Mutating a nanobody against a Flavobacterium heavy-metal-binding protein

The target was a heavy-metal-binding protein from Flavobacterium croceum.

Target sequence, possibly a single domain: MSFKKLFSICILASLISCLGYSPTPYFTRLAEEQKCDNPPTQVDLYFEGEPTNFSYTKIGIIEVKGGYTDKDDVVINSMKQEAIKRCCNAIIGIKKMYSTEQMGILFDSKNQEKYQAVVYYGIAVQKK

Starting nanobody, numbered sequentially rather than by an antibody scheme: DVQLVESGGGLVQPGGSLRLSCAASGRTSSRPKFGWFRQAPGKAREFVVAIVAVFVVYDAVSLEGRFTISRDNAKNTVYLQINSLRPEDTAVYYCASRSPSVSDGSVRSGDYGYWGQGTLVTVSS

Folding the sequences together gives this model.
Amino acid sequence: MSFKKLFSICILASLISCLGYSPTPYFTRLAEEQKCDNPPTQVDLYFEGEPTNFSYTKIGIIEVKGGYTDKDDVVINSMKQEAIKRCCNAIIGIKKMYSTEQMGILFDSKNQEKYQAVVYYGIAVQKK
Amino acid sequence: DVQLVESGGGLVQPGGSLRLSCAASGRTSSRPKFGWFRQAPGKAREFVVAIVAVFVVYDAVSLEGRFTISRDNAKNTVYLQINSLRPEDTAVYYCASRSPSVSDGSVRSGDYGYWGQGTLVTVSS
């Protein structure tokens, strides 16, 4: 299989993941935007407090807030896909938080259902 | 609508310290990003430091040792502590907050949708 076909398959898979009810990530760039010719196939995760025994370049900050009923794995997968899109093979300093959100109740405008949304933050990096 | 009001600027001696405040009012984003910018006389406005979610990003390493950003969520206020002030720190300091419509932007860019009026910091020679 040629390099261009492998690259196209990886990009298409990432786009399909974005279309299937994944929560939308927010990305804040820290480095100059660059072309991603060889997107990584996996993303290593390092939570806040975990040692990173490698050199890296910080590319951006990823924030993902899950929707109603989204669990950790759905939110983390969205983080990984955003990192891949940005040519990052690791996310460091990952922190889990919760956000209290409100959801309207049909036919009852005075009552809203409250729920806890899972929120993850992390720094997308390129290992050197 | 978010309104930002800076305060705490003034005249200081080299080596002195100041704490700038940015009080935010109105509806704030659930994805908080606050930045401090400064504009020296005759120069373009430049990025100083931002707090994005729980992360702090400085423009340069030298600022990291002298500038400290913090946030008090109860007061909806962001602070900038400036220590060891130098004459080159003389500038109007602006607080900025993220536009809620931007999901992909540079920490250094003008994608901040809300800006304060600025507070003047003068470091005498």

All structures and binding outcomes here were computed, not measured, and reflect a model's assessment of the interface.

Trial 1 put threonine in place of Ala53, in the binder's CDR2, and predicted affinity fell sharply against the starting design, the first reference. Alanine had rested against the target's Tyr121, whereas the mutant could not be placed reliably on the target. A larger, branched, more polar side chain may have fitted poorly beside that ring.

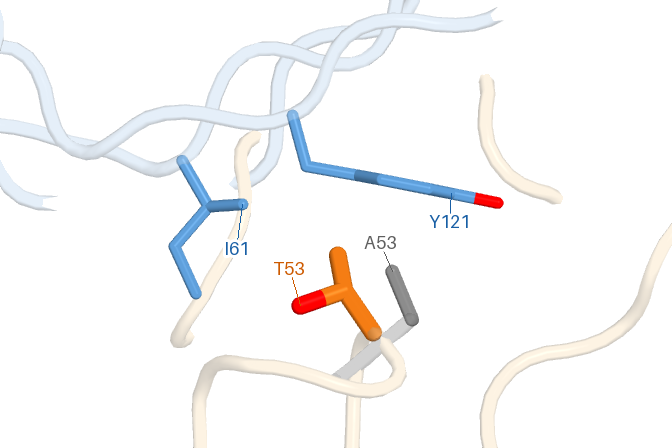
Threonine (orange) in place of Ala53 (gray), overlaid on the earlier pose, with target Ile61 and Tyr121 in blue. In every panel, a dashed line is a polar contact in that particular model; only those that persist from model to model count as bonds in the text.

In trial 2, isoleucine in place of Gly105, in CDR3, was predicted to diminish binding greatly. The glycine had formed backbone hydrogen bonds with the target's Phe27 and Arg29, much as neighbouring strands pair in a sheet. No dependable complex emerged with isoleucine, which suggested that this pairing left little room for a side chain.

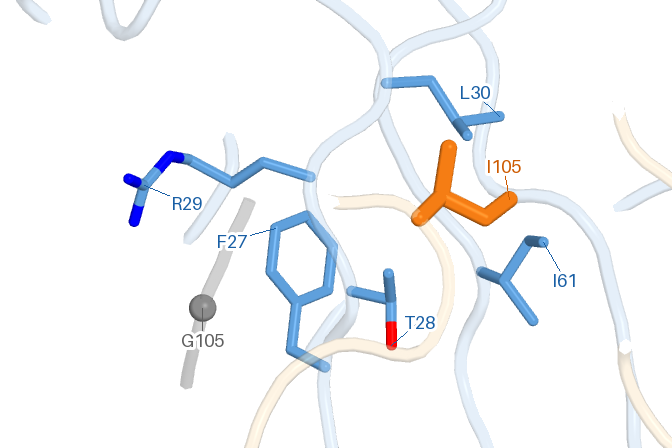
Isoleucine in place of Gly105, overlaid on the earlier pose, with target Phe27 to Leu30 and Ile61.

Trial 3 tried lysine in place of Gly105, and the design was far less likely to bind, by the model. Its position on the target was uncertain. Lysine is unbranched and flexible, but apparently it could not preserve glycine's backbone pairing either.

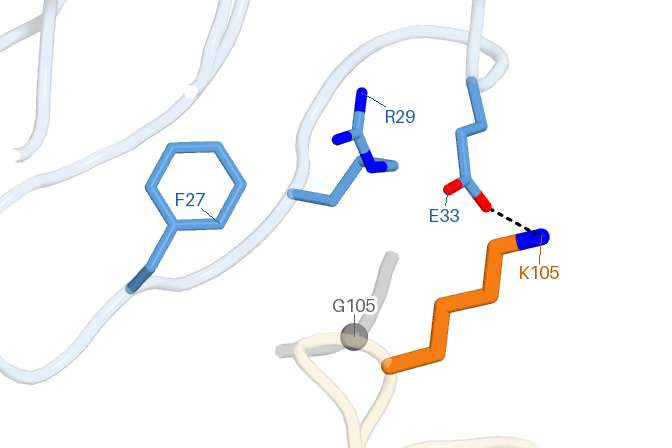
Lysine in place of Gly105, with target Phe27, Arg29 and Glu33.

With lysine in place of Val54 in CDR2, trial 4 gave much lower predicted affinity. Valine had only grazed the target's Lys95, and the mutant had no convincing bound arrangement. Repulsion between the lysines was one plausible cause.

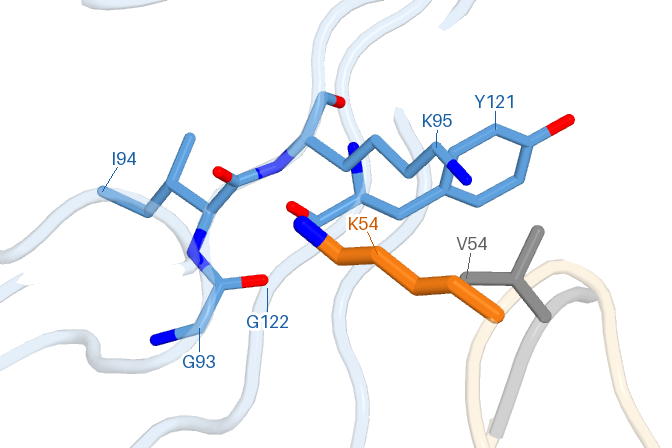
Lysine in place of Val54, overlaid on the earlier pose, near target Lys95 and Tyr121.

Trial 5 put glycine in place of Ala53, and predicted affinity rose. Contact between this position and the target's Tyr121 became marginal, and the binder's Arg31 stopped resting against target Glu63, but the binder's Val54 now reached target Met97. Removing the methyl group may have let the loop settle more favorably. This design became the reference.

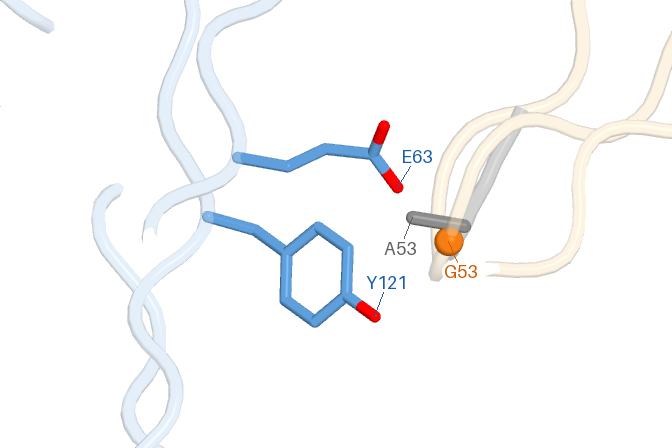
Glycine in place of Ala53, with target Glu63 and Tyr121.

In trial 6, valine in place of Gly105 sent predicted affinity steeply down. Where glycine had bonded to the target's backbone, the model again found no trustworthy arrangement. Even a compact side chain seemed too much, either through crowding or because the loop needed backbone angles that glycine adopts most easily.

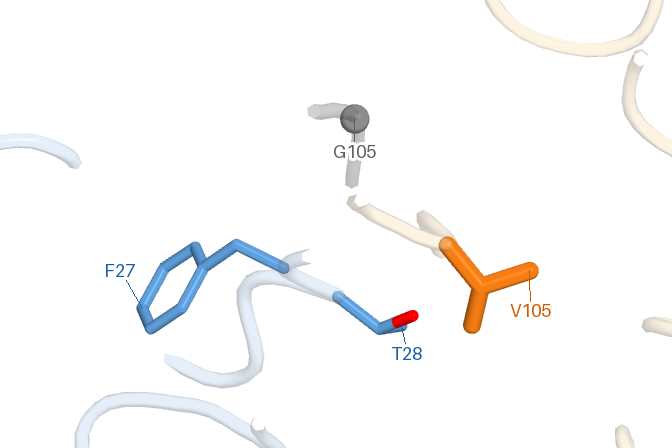
Valine in place of Gly105, overlaid on the earlier pose, with target Phe27 and Thr28.

Trial 7 introduced serine in place of Gly53, which was predicted to diminish binding severely. Glycine had just brushed the target's Tyr121, and the serine variant could not be positioned with confidence. Glycine had now outperformed alanine and serine, and alanine had outperformed threonine, suggesting a tight spot especially unsuited to a hydroxyl group.

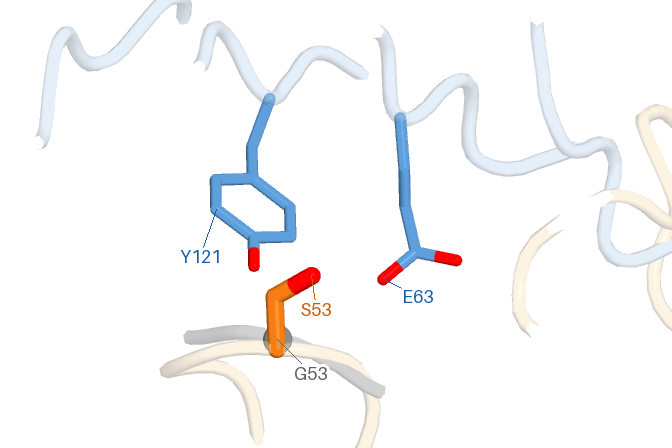
Serine in place of Gly53, overlaid on the earlier pose, with target Glu63 and Tyr121.

With proline in place of Val54, trial 8 gave much higher predicted affinity. Proline kept valine's contacts with the target's Lys95 and Met97 and added Tyr121, although the binder's Lys33 lost contact with target Thr28. Proline often sits well against aromatic rings, and its restricted backbone may also have steadied the loop beside the flexible Gly53. The mutation joined Gly53 in the reference.

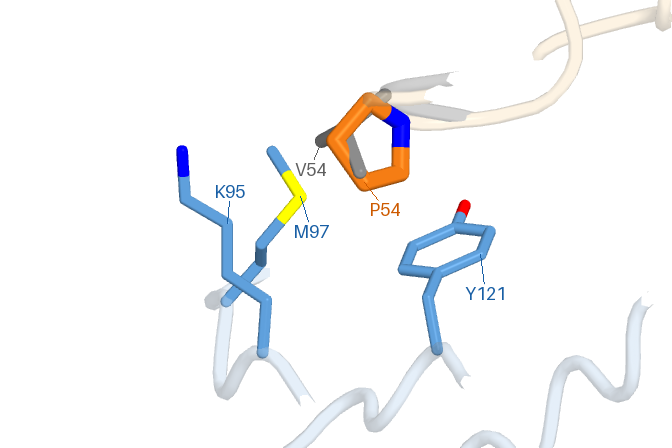
Proline in place of Val54, with target Lys95, Met97 and Tyr121.

Trial 9 put arginine in place of Ser103, in CDR3, and was predicted to boost binding. Like serine, arginine lay against the target's Tyr26 and shared a backbone hydrogen bond with Phe27. It also leaned on target Thr24 and hydrogen-bonded to that residue's backbone. The benefit probably came from its reach and hydrogen-bond donors, since it formed no salt bridge. Arg103 was carried forward in the reference.

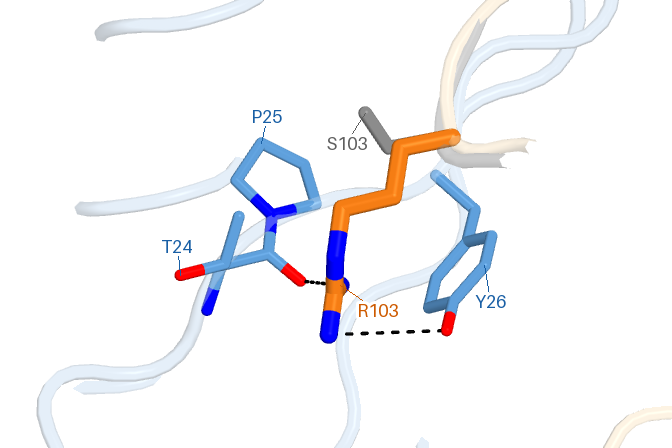
Arginine in place of Ser103, with target Thr24, Pro25 and Tyr26.

In trial 10, methionine in place of Pro54 made the design far less likely to bind, by the model. Methionine met the same target residues, Lys95, Met97 and Tyr121, so the local contacts did not explain the drop. Elsewhere, the binder's Arg98 traded its salt bridge with target Glu63 for a hydrogen bond to Thr28, and the binder's Asp104 no longer sat near the like-charged target Glu33. Proline's shape and rigidity seemed to matter more than hydrophobic contact alone.

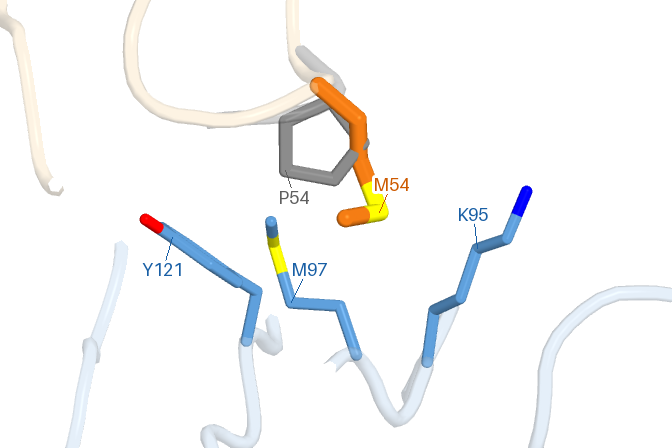
Methionine in place of Pro54, with target Lys95, Met97 and Tyr121.

Trial 11 tested leucine in place of Phe55, in CDR2, and predicted affinity fell markedly. The ring had covered the target's Ile61, Tyr121, Gly122 and Ile123, of which leucine retained only Ile61. The binder's Val52 also parted from target Thr28, and its Asp104 from target Glu33. Leucine was probably too small to replace a broad, flat ring on this hydrophobic patch.

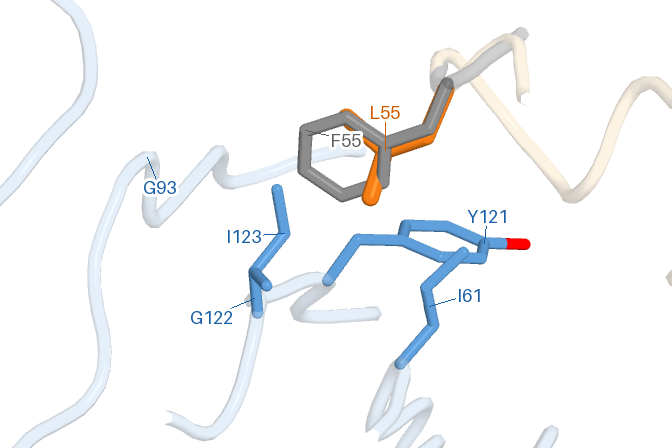
Leucine in place of Phe55, with target Ile61, Gly93 and Tyr121 to Ile123.

With glycine in place of Ser30 in CDR1, trial 12 left predicted affinity about the same. In the reference, serine only skimmed the target's Ser99 and Glu101, and glycine kept a faint contact with Ser99. There was apparently little to lose here, and the mutation was not adopted.

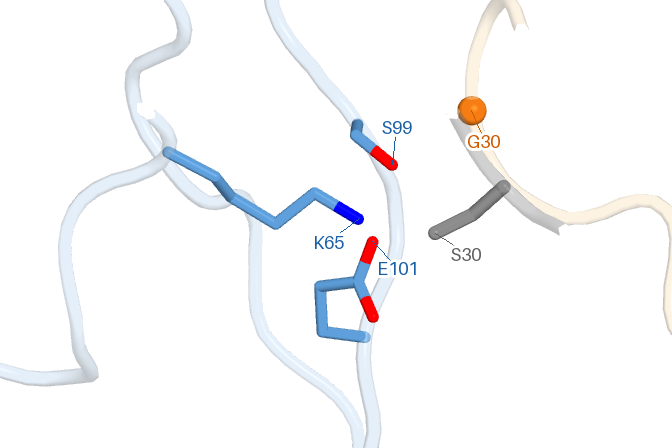
Glycine in place of Ser30, with target Lys65, Ser99 and Glu101.

Trial 13 put tryptophan in place of Asp111, in CDR3, and predicted affinity hardly moved. Aspartate's salt bridge with the target's Arg29 gave way to tryptophan lying against Thr28, while target Glu63 switched its salt bridge from the binder's Arg98 to its Lys33. Gains and losses may have cancelled, and the reference kept Asp111.

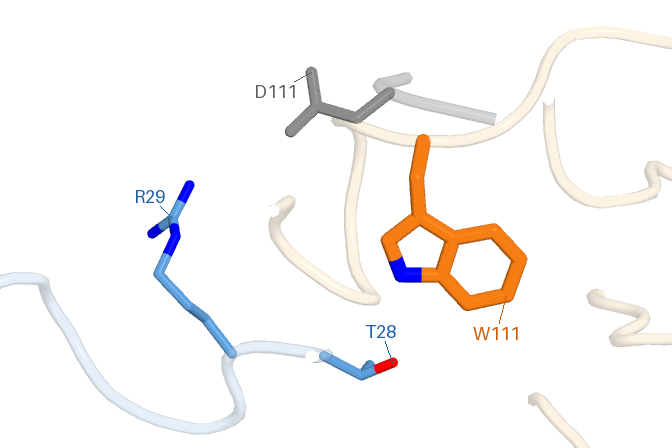
Tryptophan in place of Asp111, with target Thr28 and Arg29.

In trial 14, asparagine in place of Val57, in CDR2, was predicted to diminish binding greatly. Valine had nestled against the target's Leu30, but asparagine found no stable partner. The binder shifted: its Asp104 lost a salt bridge to target Arg29 and moved away from Glu33, and its Val107 lost a backbone hydrogen bond to the same arginine. The hydrophobic contact may therefore have helped hold CDR3 in position too.

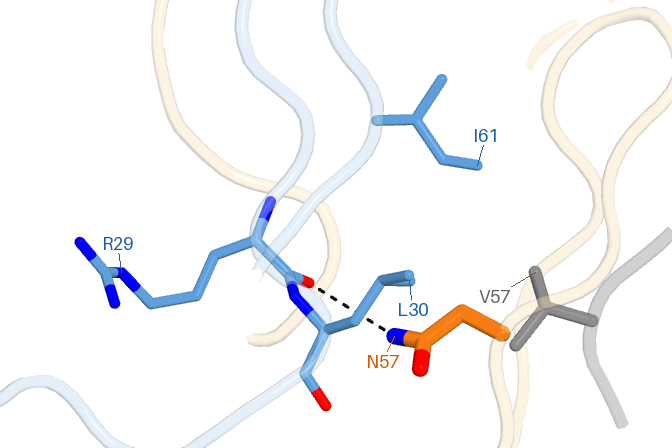
Asparagine in place of Val57, with target Arg29, Leu30 and Ile61.

Trial 15 introduced tyrosine in place of Ser106, in CDR3, and the design was about as likely to bind as the reference, by the model. Tyrosine lay against the target's Arg29, which serine had scarcely reached. The added contact brought no evident benefit, so serine stayed.

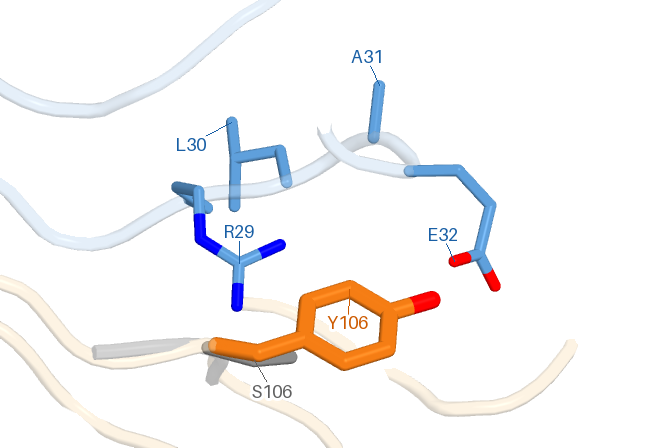
Tyrosine in place of Ser106, with target Arg29 to Glu32.

The best design overall came from trial 9, with glycine in place of Ala53, proline in place of Val54 and arginine in place of Ser103. Its predicted affinity was far higher than the starting design's, and its interface was modelled with confidence.

Final sequence: DVQLVESGGGLVQPGGSLRLSCAASGRTSSRPKFGWFRQAPGKAREFVVAIVGPFVVYDAVSLEGRFTISRDNAKNTVYLQINSLRPEDTAVYYCASRSPSVRDGSVRSGDYGYWGQGTLVTVSS

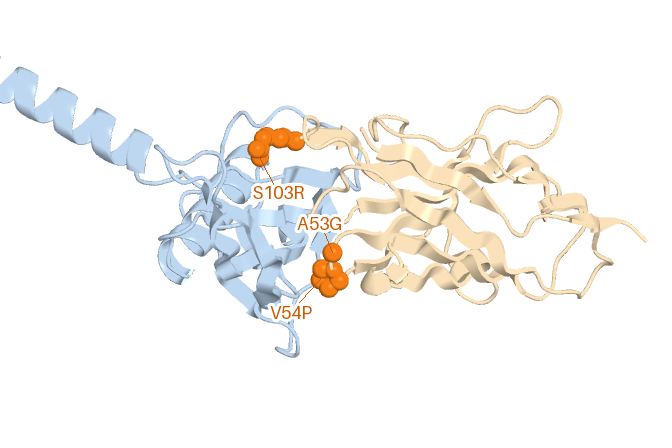
The final complex, with the target pale blue, the binder pale orange and the mutated positions 53, 54 and 103 as orange spheres.

The predictions favored a binder that paired CDR3 with the target's backbone at Phe27 and Arg29, through binder positions 103, 105 and 107. They preferred a long, hydrogen-bonding arginine at 103 and glycine at 105. Salt bridges surrounded this pairing, from binder Arg31 and Arg98 to target Glu63 and from binder Asp104 to target Arg29 and Arg86, though no trial tested them directly.

In CDR2, the predictions favored glycine at 53, a compact, rigid proline at 54, an aromatic ring at 55 for the patch around target Ile61 and Tyr121, and a hydrophobic valine at 57 for target Leu30. Binder positions 30, 106 and 111 each tolerated the mutation tried, without gain. The choices to avoid, by the model, were added bulk at 53 or 105, long flexible side chains at 54, a smaller aliphatic residue at 55 and a polar one at 57.